A phenylalanine sits amid the hydrophobic side chains of a helix on the target, a probable two-component system response regulatory protein from Flavobacterium. A two-helix minibinder of 66 residues lies against this helix and the neighbouring loops. All structures and binding effects here are model predictions, not experimental findings.

Target sequence: MHKTICIIDDDPILLFTLKHQIAKINQDIKLVCFKNGKEAFDYFNATVLEFPDVIFLDINMPVWDAWDFLNEWKKIKNTIATQIYILSSSINPKDVQISKKYQCVQSFLVKPISLDTLRIILND

Starting binder sequence: QEIEEELREFREEYRLQMRILEEIIVELAENGNEEEVEEGLEVLDEMRERNRKEFYERLRRIRENQ

The two are predicted to dock like this:
Amino acid sequence: MHKTICIIDDDPILLFTLKHQIAKINQDIKLVCFKNGKEAFDYFNATVLEFPDVIFLDINMPVWDAWDFLNEWKKIKNTIATQIYILSSSINPKDVQISKKYQCVQSFLVKPISLDTLRIILND
Amino acid sequence: QEIEEELREFREEYRLQMRILEEIIVELAENGNEEEVEEGLEVLDEMRERNRKEFYERLRRIRENQ
């Protein structure tokens, strides 16, 4: 069974970098990308069939920010196996503290994500 | 002093991102993935432009606080 990774971020630099880092670890991983949280939510809410194993969620996005996405995501049933990692350009203690209030959030990560960190996340 | 530390962190973050991106591009070139090399070069140009814009914005804020 192949893992499915979802990236919710409209930054082309992150998308290019993360895509190739993931492929280097395991080329069989399926990657699904959305430019904002609203598009990602609408997709998963409509399908209800297959949820990703991991979501990398950018903290600052147009339309819906990370908190908007998380508030709606937690309402969807059967998503408990999905691990969400919030991505940010810098550590803001308030954002880190807010993220801990969401049980679906596994960790808060600072961009760029190292290959070692990705290996840990993807091998779990 | 606070401004100098902010600029140092800004430059350090940029260097890290550049190194990761350049390593990916070199690896793609070594593997013969020329189409993805071209994509990577476009991303590299976008990173350079983003860094230039951010520097001018920080400089503008410094000048306005004079």

Each variant is compared with the parent sequence, meaning the best design so far. Substitutions are always in the binder.

Do Glu27→Asp and Val43→Ile leave affinity intact? Glu27, in the first helix, forms a salt bridge with target Lys24; Val43, in the second, rests on target Ile13 and Phe16.

Prediction: Affinity actually increases, and both substitutions are kept. Asp27 preserves the salt bridge, while Ile43 also reaches target Pro12. Its extra carbon may fill the hydrophobic patch better, though neither change is tested alone.

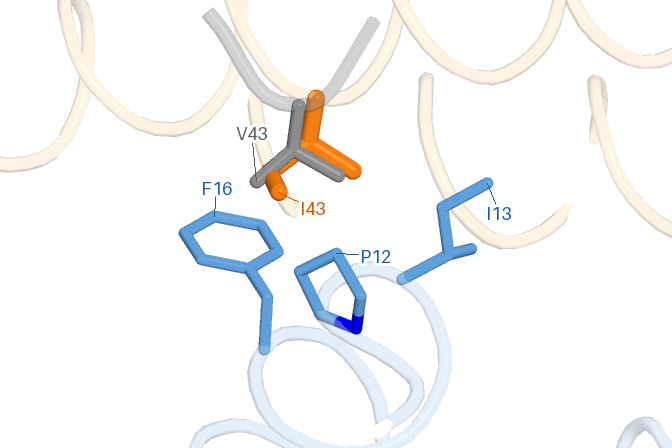
Val43→Ile beside target Pro12, Ile13 and Phe16, with the old side chain gray, the new one orange and target residues blue. Throughout, dashed lines are the polar contacts of just the one model drawn; the text counts only contacts that most of the models share.

Does the variant with Ile24→Val and Met47→Phe outperform the parent sequence? Ile24 lies against target Phe16, Thr17 and His20, and Met47 against target Ile13.

Prediction: No, it underperforms. Both positions keep their partners and small contacts appear elsewhere, but binder Glu36 loses target His20. Valine may underfill its space, or the rigid ring may fit less well than methionine.

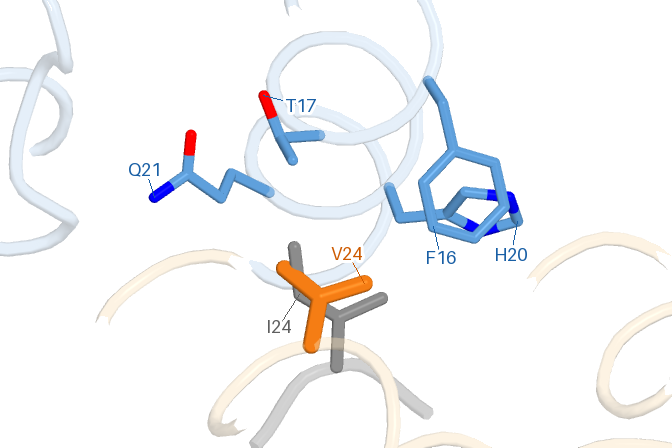
Ile24→Val with target Phe16, Thr17, His20 and Gln21.

Which way does Glu46→Leu shift affinity? Glu46, in the second helix, only grazes target Ile13.

Prediction: Upward, and Leu46 joins the parent sequence. It packs against target Pro12 and Ile13, nonpolar residues that probably suit a compact hydrocarbon side chain better than a carboxylate.

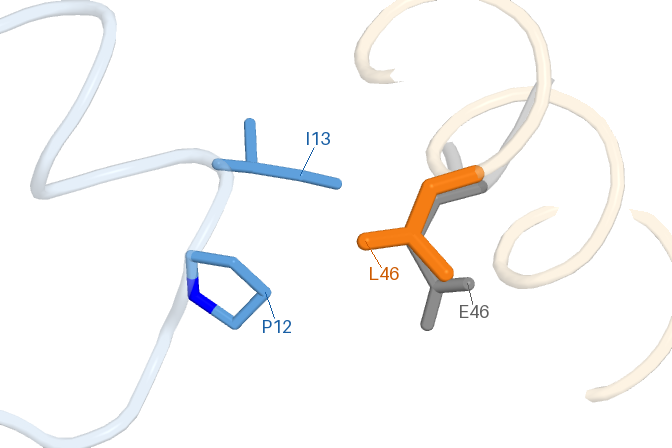
Glu46→Leu with target Pro12 and Ile13.

Does Leu16→Ile leave affinity intact? Binder Leu16, in the first helix, lightly touches Pro112 in a target loop.

Prediction: Yes, affinity is about the same, and leucine stays. Isoleucine makes equally faint contact, so branching seems to matter little here.

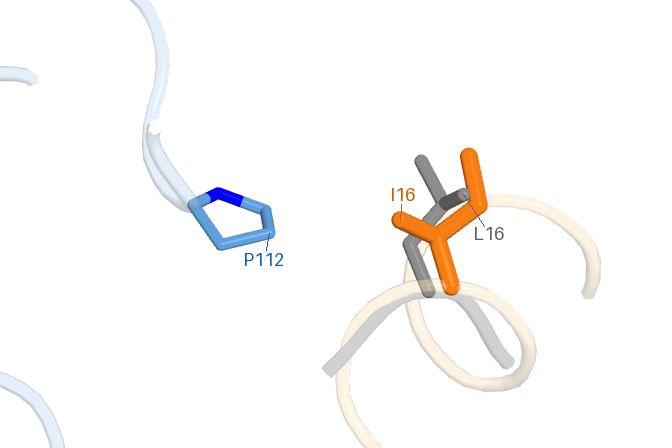
Leu16→Ile with target Pro112.

Does the variant with Leu28→Asn and Glu64→Ala bind better than its parent? Leu28 leans on target His20; Glu64, near the binder's end, has no lasting contact.

Prediction: No, it binds less well. Asn28 hardly reaches His20, which binder Glu36 also loses, although binder Ile20 gains target Thr17. Poorer cover of the histidine ring is a plausible cause.

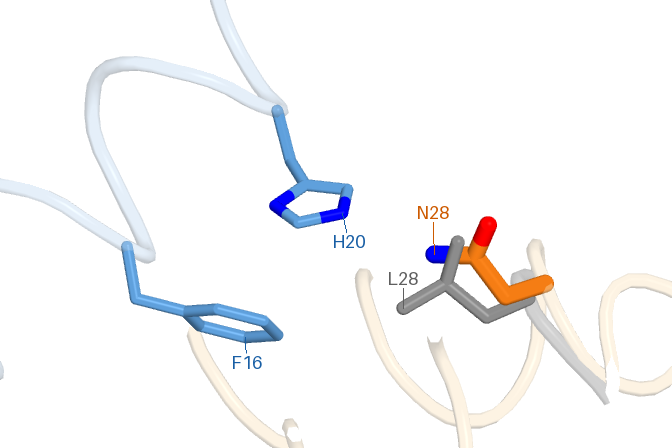
Leu28→Asn with target Phe16 and His20.

Which way do Gly40→Leu and Arg50→Ala move affinity? In the second helix, Gly40 brushes target Phe16, while Arg50 forms a salt bridge with target Asp11 and lies against Ile13.

Prediction: Sharply downward, with no reliable bound structure. Alanine cannot make the salt bridge, and leucine may crowd Phe16; either could be responsible.

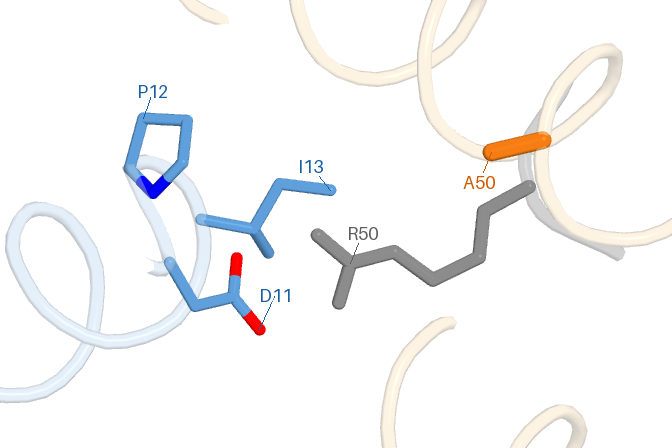
Arg50→Ala with target Asp11, Pro12 and Ile13.

Does affinity survive Glu39→Phe and Gly40→Gln? Glu39 packs against target Phe16, which Gly40 just touches.

Prediction: No, it drops steeply, and the binder cannot be placed with confidence. Two larger side chains may leave too little room for the target's ring.

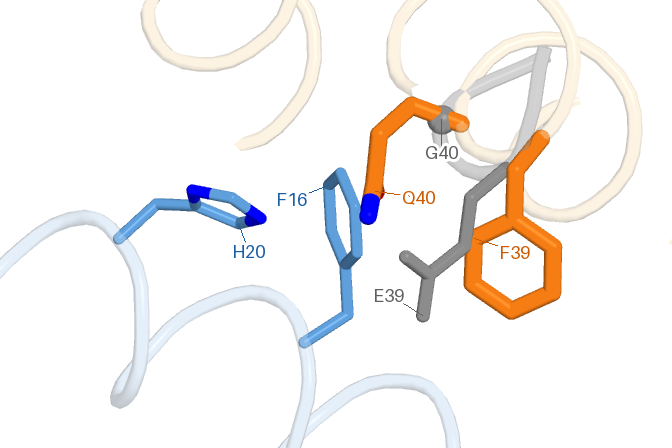
Glu39→Phe and Gly40→Gln, laid onto the parent's pose beside target Phe16 and His20.

Does the variant with Gln17→Glu and Gly40→Gln outperform the parent sequence? Binder Gln17 rests on target Pro112, and Gly40 skims target Phe16.

Prediction: No, it does far worse, with no dependable pose. A charge beside the proline may be unfavorable. However, every variant that enlarges Gly40 fares this way, suggesting that Phe16 needs the space glycine leaves, although that change is never made alone.

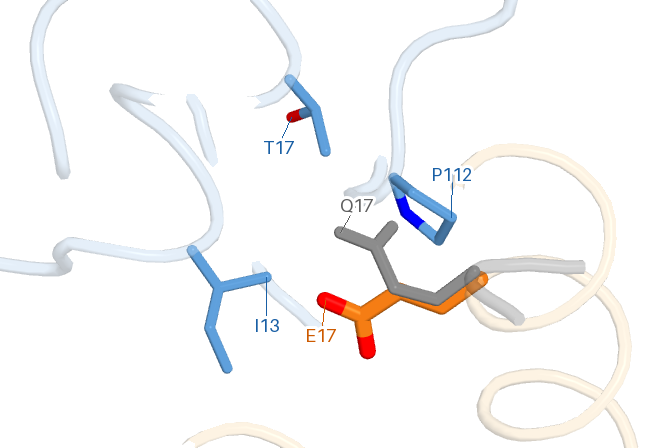
Gln17→Glu with target Ile13, Thr17 and Pro112.

In which direction does Leu21→Met shift affinity? Leu21, in the first helix, sits against target Phe16.

Prediction: Downward. Methionine still meets Phe16, so the contacts do not explain the loss. Leucine's branched shape may simply match the ring better.

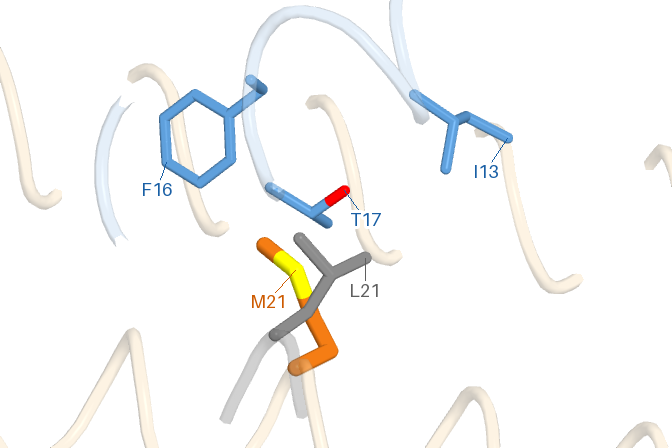
Leu21→Met with target Ile13, Phe16 and Thr17.

Do Ile24→Trp and Glu39→Lys preserve affinity? Both original residues touch target Phe16, and Ile24 also meets target Thr17 and His20.

Prediction: No, affinity falls greatly, and no trustworthy pose emerges. Tryptophan may be too bulky for this central position, and the charge reversal at binder position 39 may contribute.

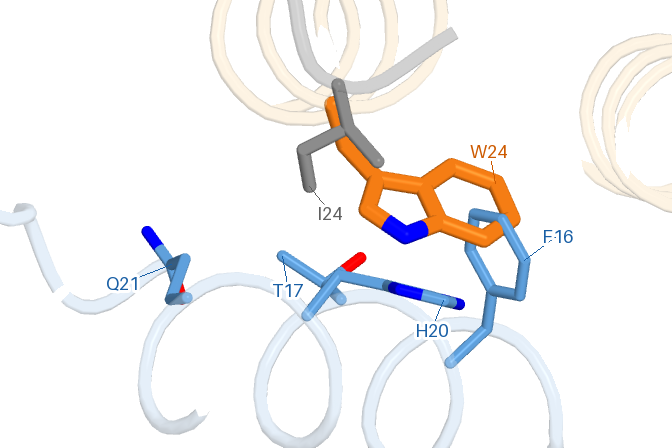
Ile24→Trp, laid onto the parent's pose beside target Phe16, Thr17, His20 and Gln21.

Does the variant with Glu6→Lys and Leu28→Asn beat its parent? Glu6 has no regular partner on the target, while Leu28 covers target His20.

Prediction: No, it underperforms. Asn28 again makes only marginal contact, and a new hydrogen bond from binder Glu36 to His20 does not compensate. Both Asn28 variants lose ground with different distant companions, which points to the loss of leucine.

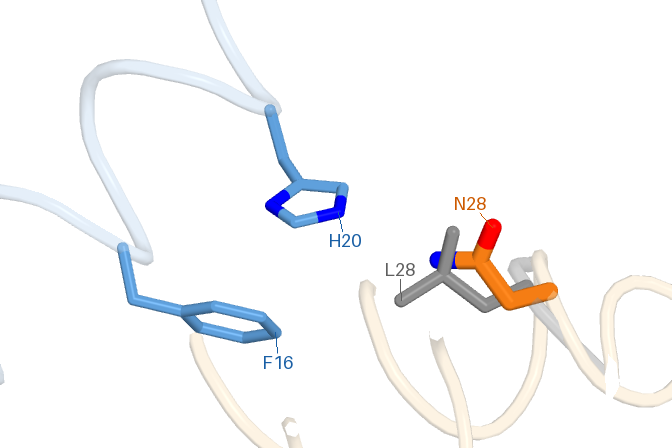
Leu28→Asn beside target Phe16 and His20.

Which way do Leu21→Phe and Glu39→Leu shift affinity? The original residues contact target Phe16 from different helices.

Prediction: Far downward. Both replacements still touch Phe16; binder Asp27 gains packing and a hydrogen bond with target His20, while binder Glu36 loses that residue. These contacts hardly explain so large a drop, but the new shapes may strain the fit around Phe16.

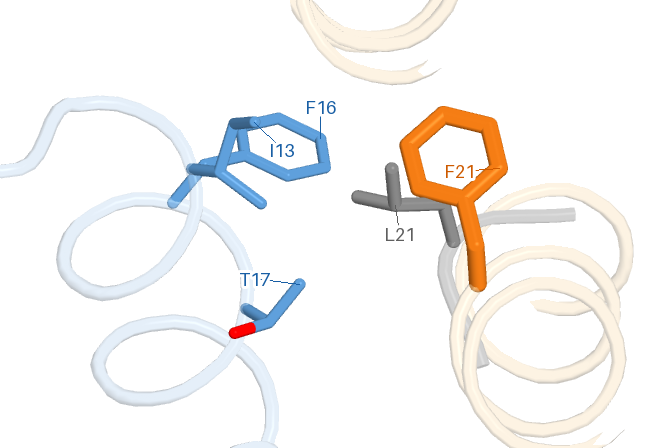
Leu21→Phe with target Ile13, Phe16 and Thr17.

Do Glu9→Leu and Glu36→Asp leave affinity intact? Glu9 makes no steady contact, and Glu36, in the second helix, lies against target His20.

Prediction: Yes, affinity holds, and the parent sequence stays. Leu9 remains off the interface and Asp36 still reaches His20, so the shorter acid appears sufficient.

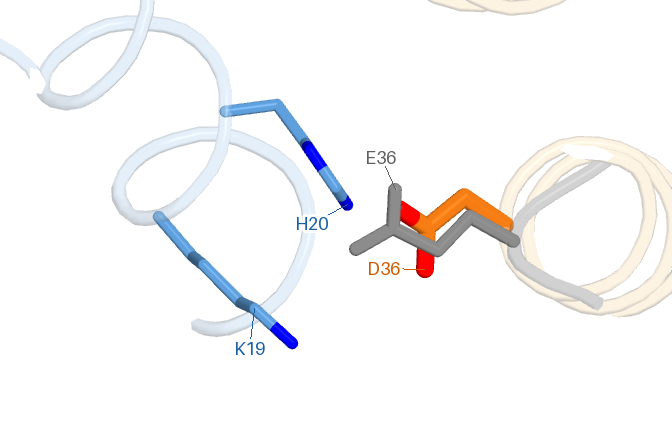
Glu36→Asp with target Lys19 and His20.

Does the Glu30→Ile variant outperform the parent sequence? Glu30, late in the first helix, does not engage the target.

Prediction: No, they perform alike, and glutamate stays. Isoleucine finds no partner either, so its hydrophobic surface presumably has nothing to cover.

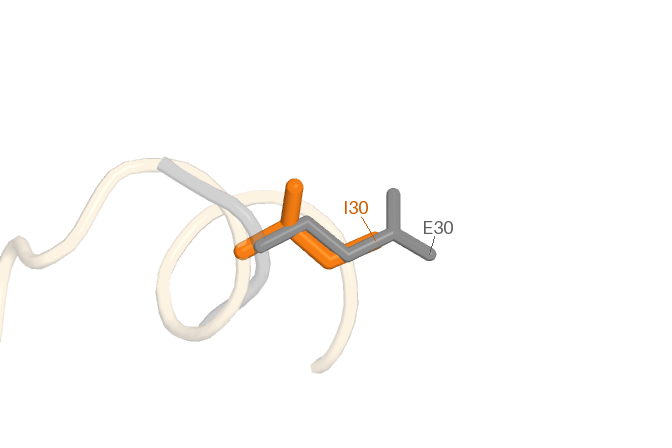
Glu30→Ile, with no target residue near enough to draw.

Where do Glu13→Ser and Gln17→Ile take affinity? In the first helix, Glu13 grazes target Ser89, and Gln17 packs against target Pro112.

Prediction: Upward, and both are carried forward. Ser13 lightly touches target Lys111 and Pro112, while Ile17 spans target Ile13 and Pro112. Binder Ile20 and Leu21 also gain target Thr17. A hydrophobic link between the target's helix and loop is a plausible benefit, but the two substitutions are not separated.

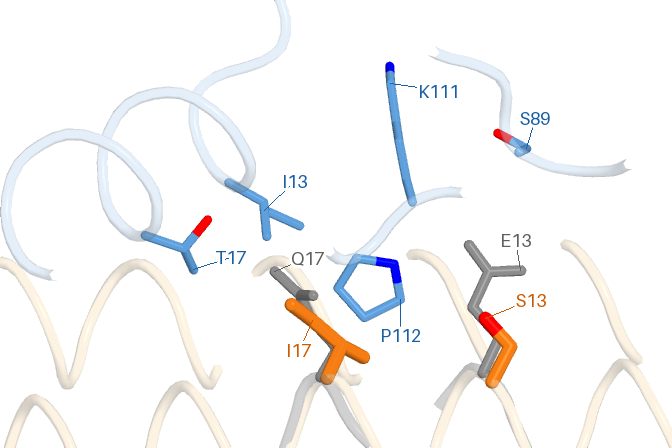
Gln17→Ile and Glu13→Ser with target Ile13, Thr17, Ser89, Lys111 and Pro112.

Does Glu64→Ala alone leave affinity intact? Glu64 lies outside the interface.

Prediction: Yes, it is essentially unchanged, and the substitution is not kept. Alanine makes no steady contact either, further implicating Leu28→Asn in their earlier pairing.

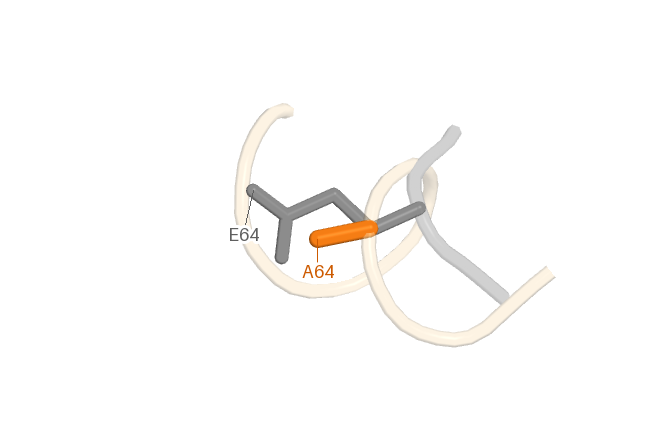
Glu64→Ala, with the old binder laid onto the new pose and no target residue close enough to draw.

Does the variant with Gln1→Met and Glu36→Asp outdo its parent? Gln1, at the binder's tip, has no lasting contact; Glu36 touches target His20.

Prediction: No, they perform similarly, and neither change is adopted. Met1 finds no partner and Asp36 keeps His20, again suggesting that either acid serves.

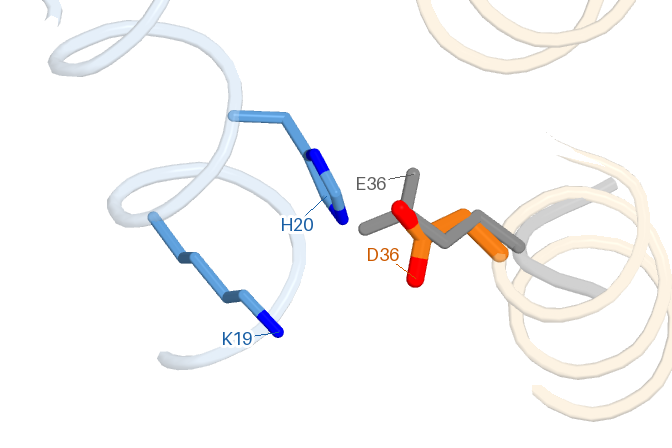
Glu36→Asp beside target Lys19 and His20.

Which way do Glu39→Gln and Leu46→Tyr shift affinity? Glu39 rests on target Phe16, and Leu46 on target Pro12 and Ile13.

Prediction: Downward, so the parent sequence stays. Tyr46 keeps both partners, but Gln39 scarcely touches Phe16 and binder Arg50 loses its packing on Ile13. The larger ring may displace the arginine, or the weaker Phe16 contact may be the cost.

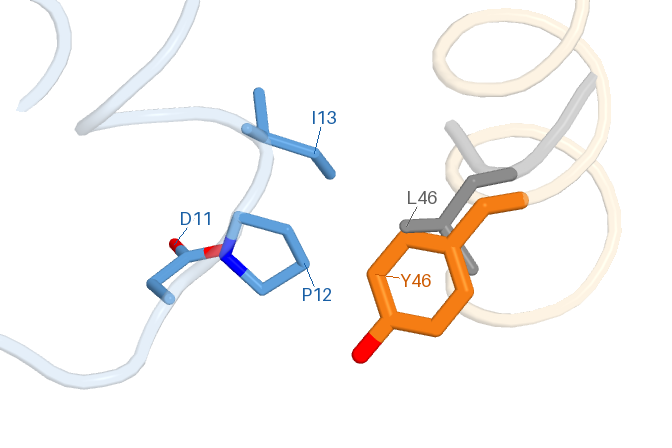
Leu46→Tyr with target Asp11, Pro12 and Ile13.

The best design overall carries Glu13→Ser, Gln17→Ile, Glu27→Asp, Val43→Ile and Glu46→Leu. It has a confidently modelled interface and is predicted to bind far better than the starting binder.

Final binder sequence: QEIEEELREFRESYRLIMRILEEIIVDLAENGNEEEVEEGLEILDLMRERNRKEFYERLRRIRENQ

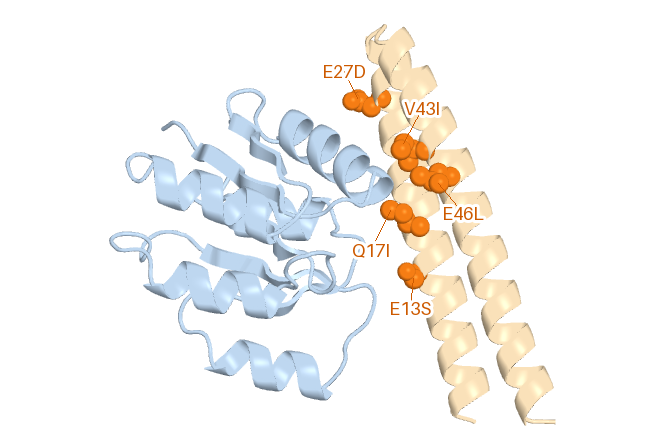
The whole final complex, with the target pale blue, the binder pale orange and side chains that differ from the start as orange spheres.

What does this target want from a binder? The predictions favor medium-sized, branched hydrophobic side chains along its helix. Binder Leu21, Ile24 and Ile43 surround target Phe16, Leu46 joins Ile43 over target Pro12 and Ile13, and Leu28 covers target His20. Binder Met47 adds to the cover of Ile13, while Ile17 links that residue to target Pro112, where binder Leu16 and Ile20 also rest. At the edges, the favored design pairs binder Arg50 with target Asp11 and binder Asp27 with target Lys24, and either acid suits binder position 36.

The predictions also favor keeping the binder's Gly40 and Glu39 beside Phe16, and avoiding aromatic rings at binder positions 21, 24, 39, 46 and 47, although all of that evidence comes from paired substitutions. Methionine at binder position 21 and asparagine at 28 are best avoided too, and hydrophobic residues added away from the interface bring no predicted gain.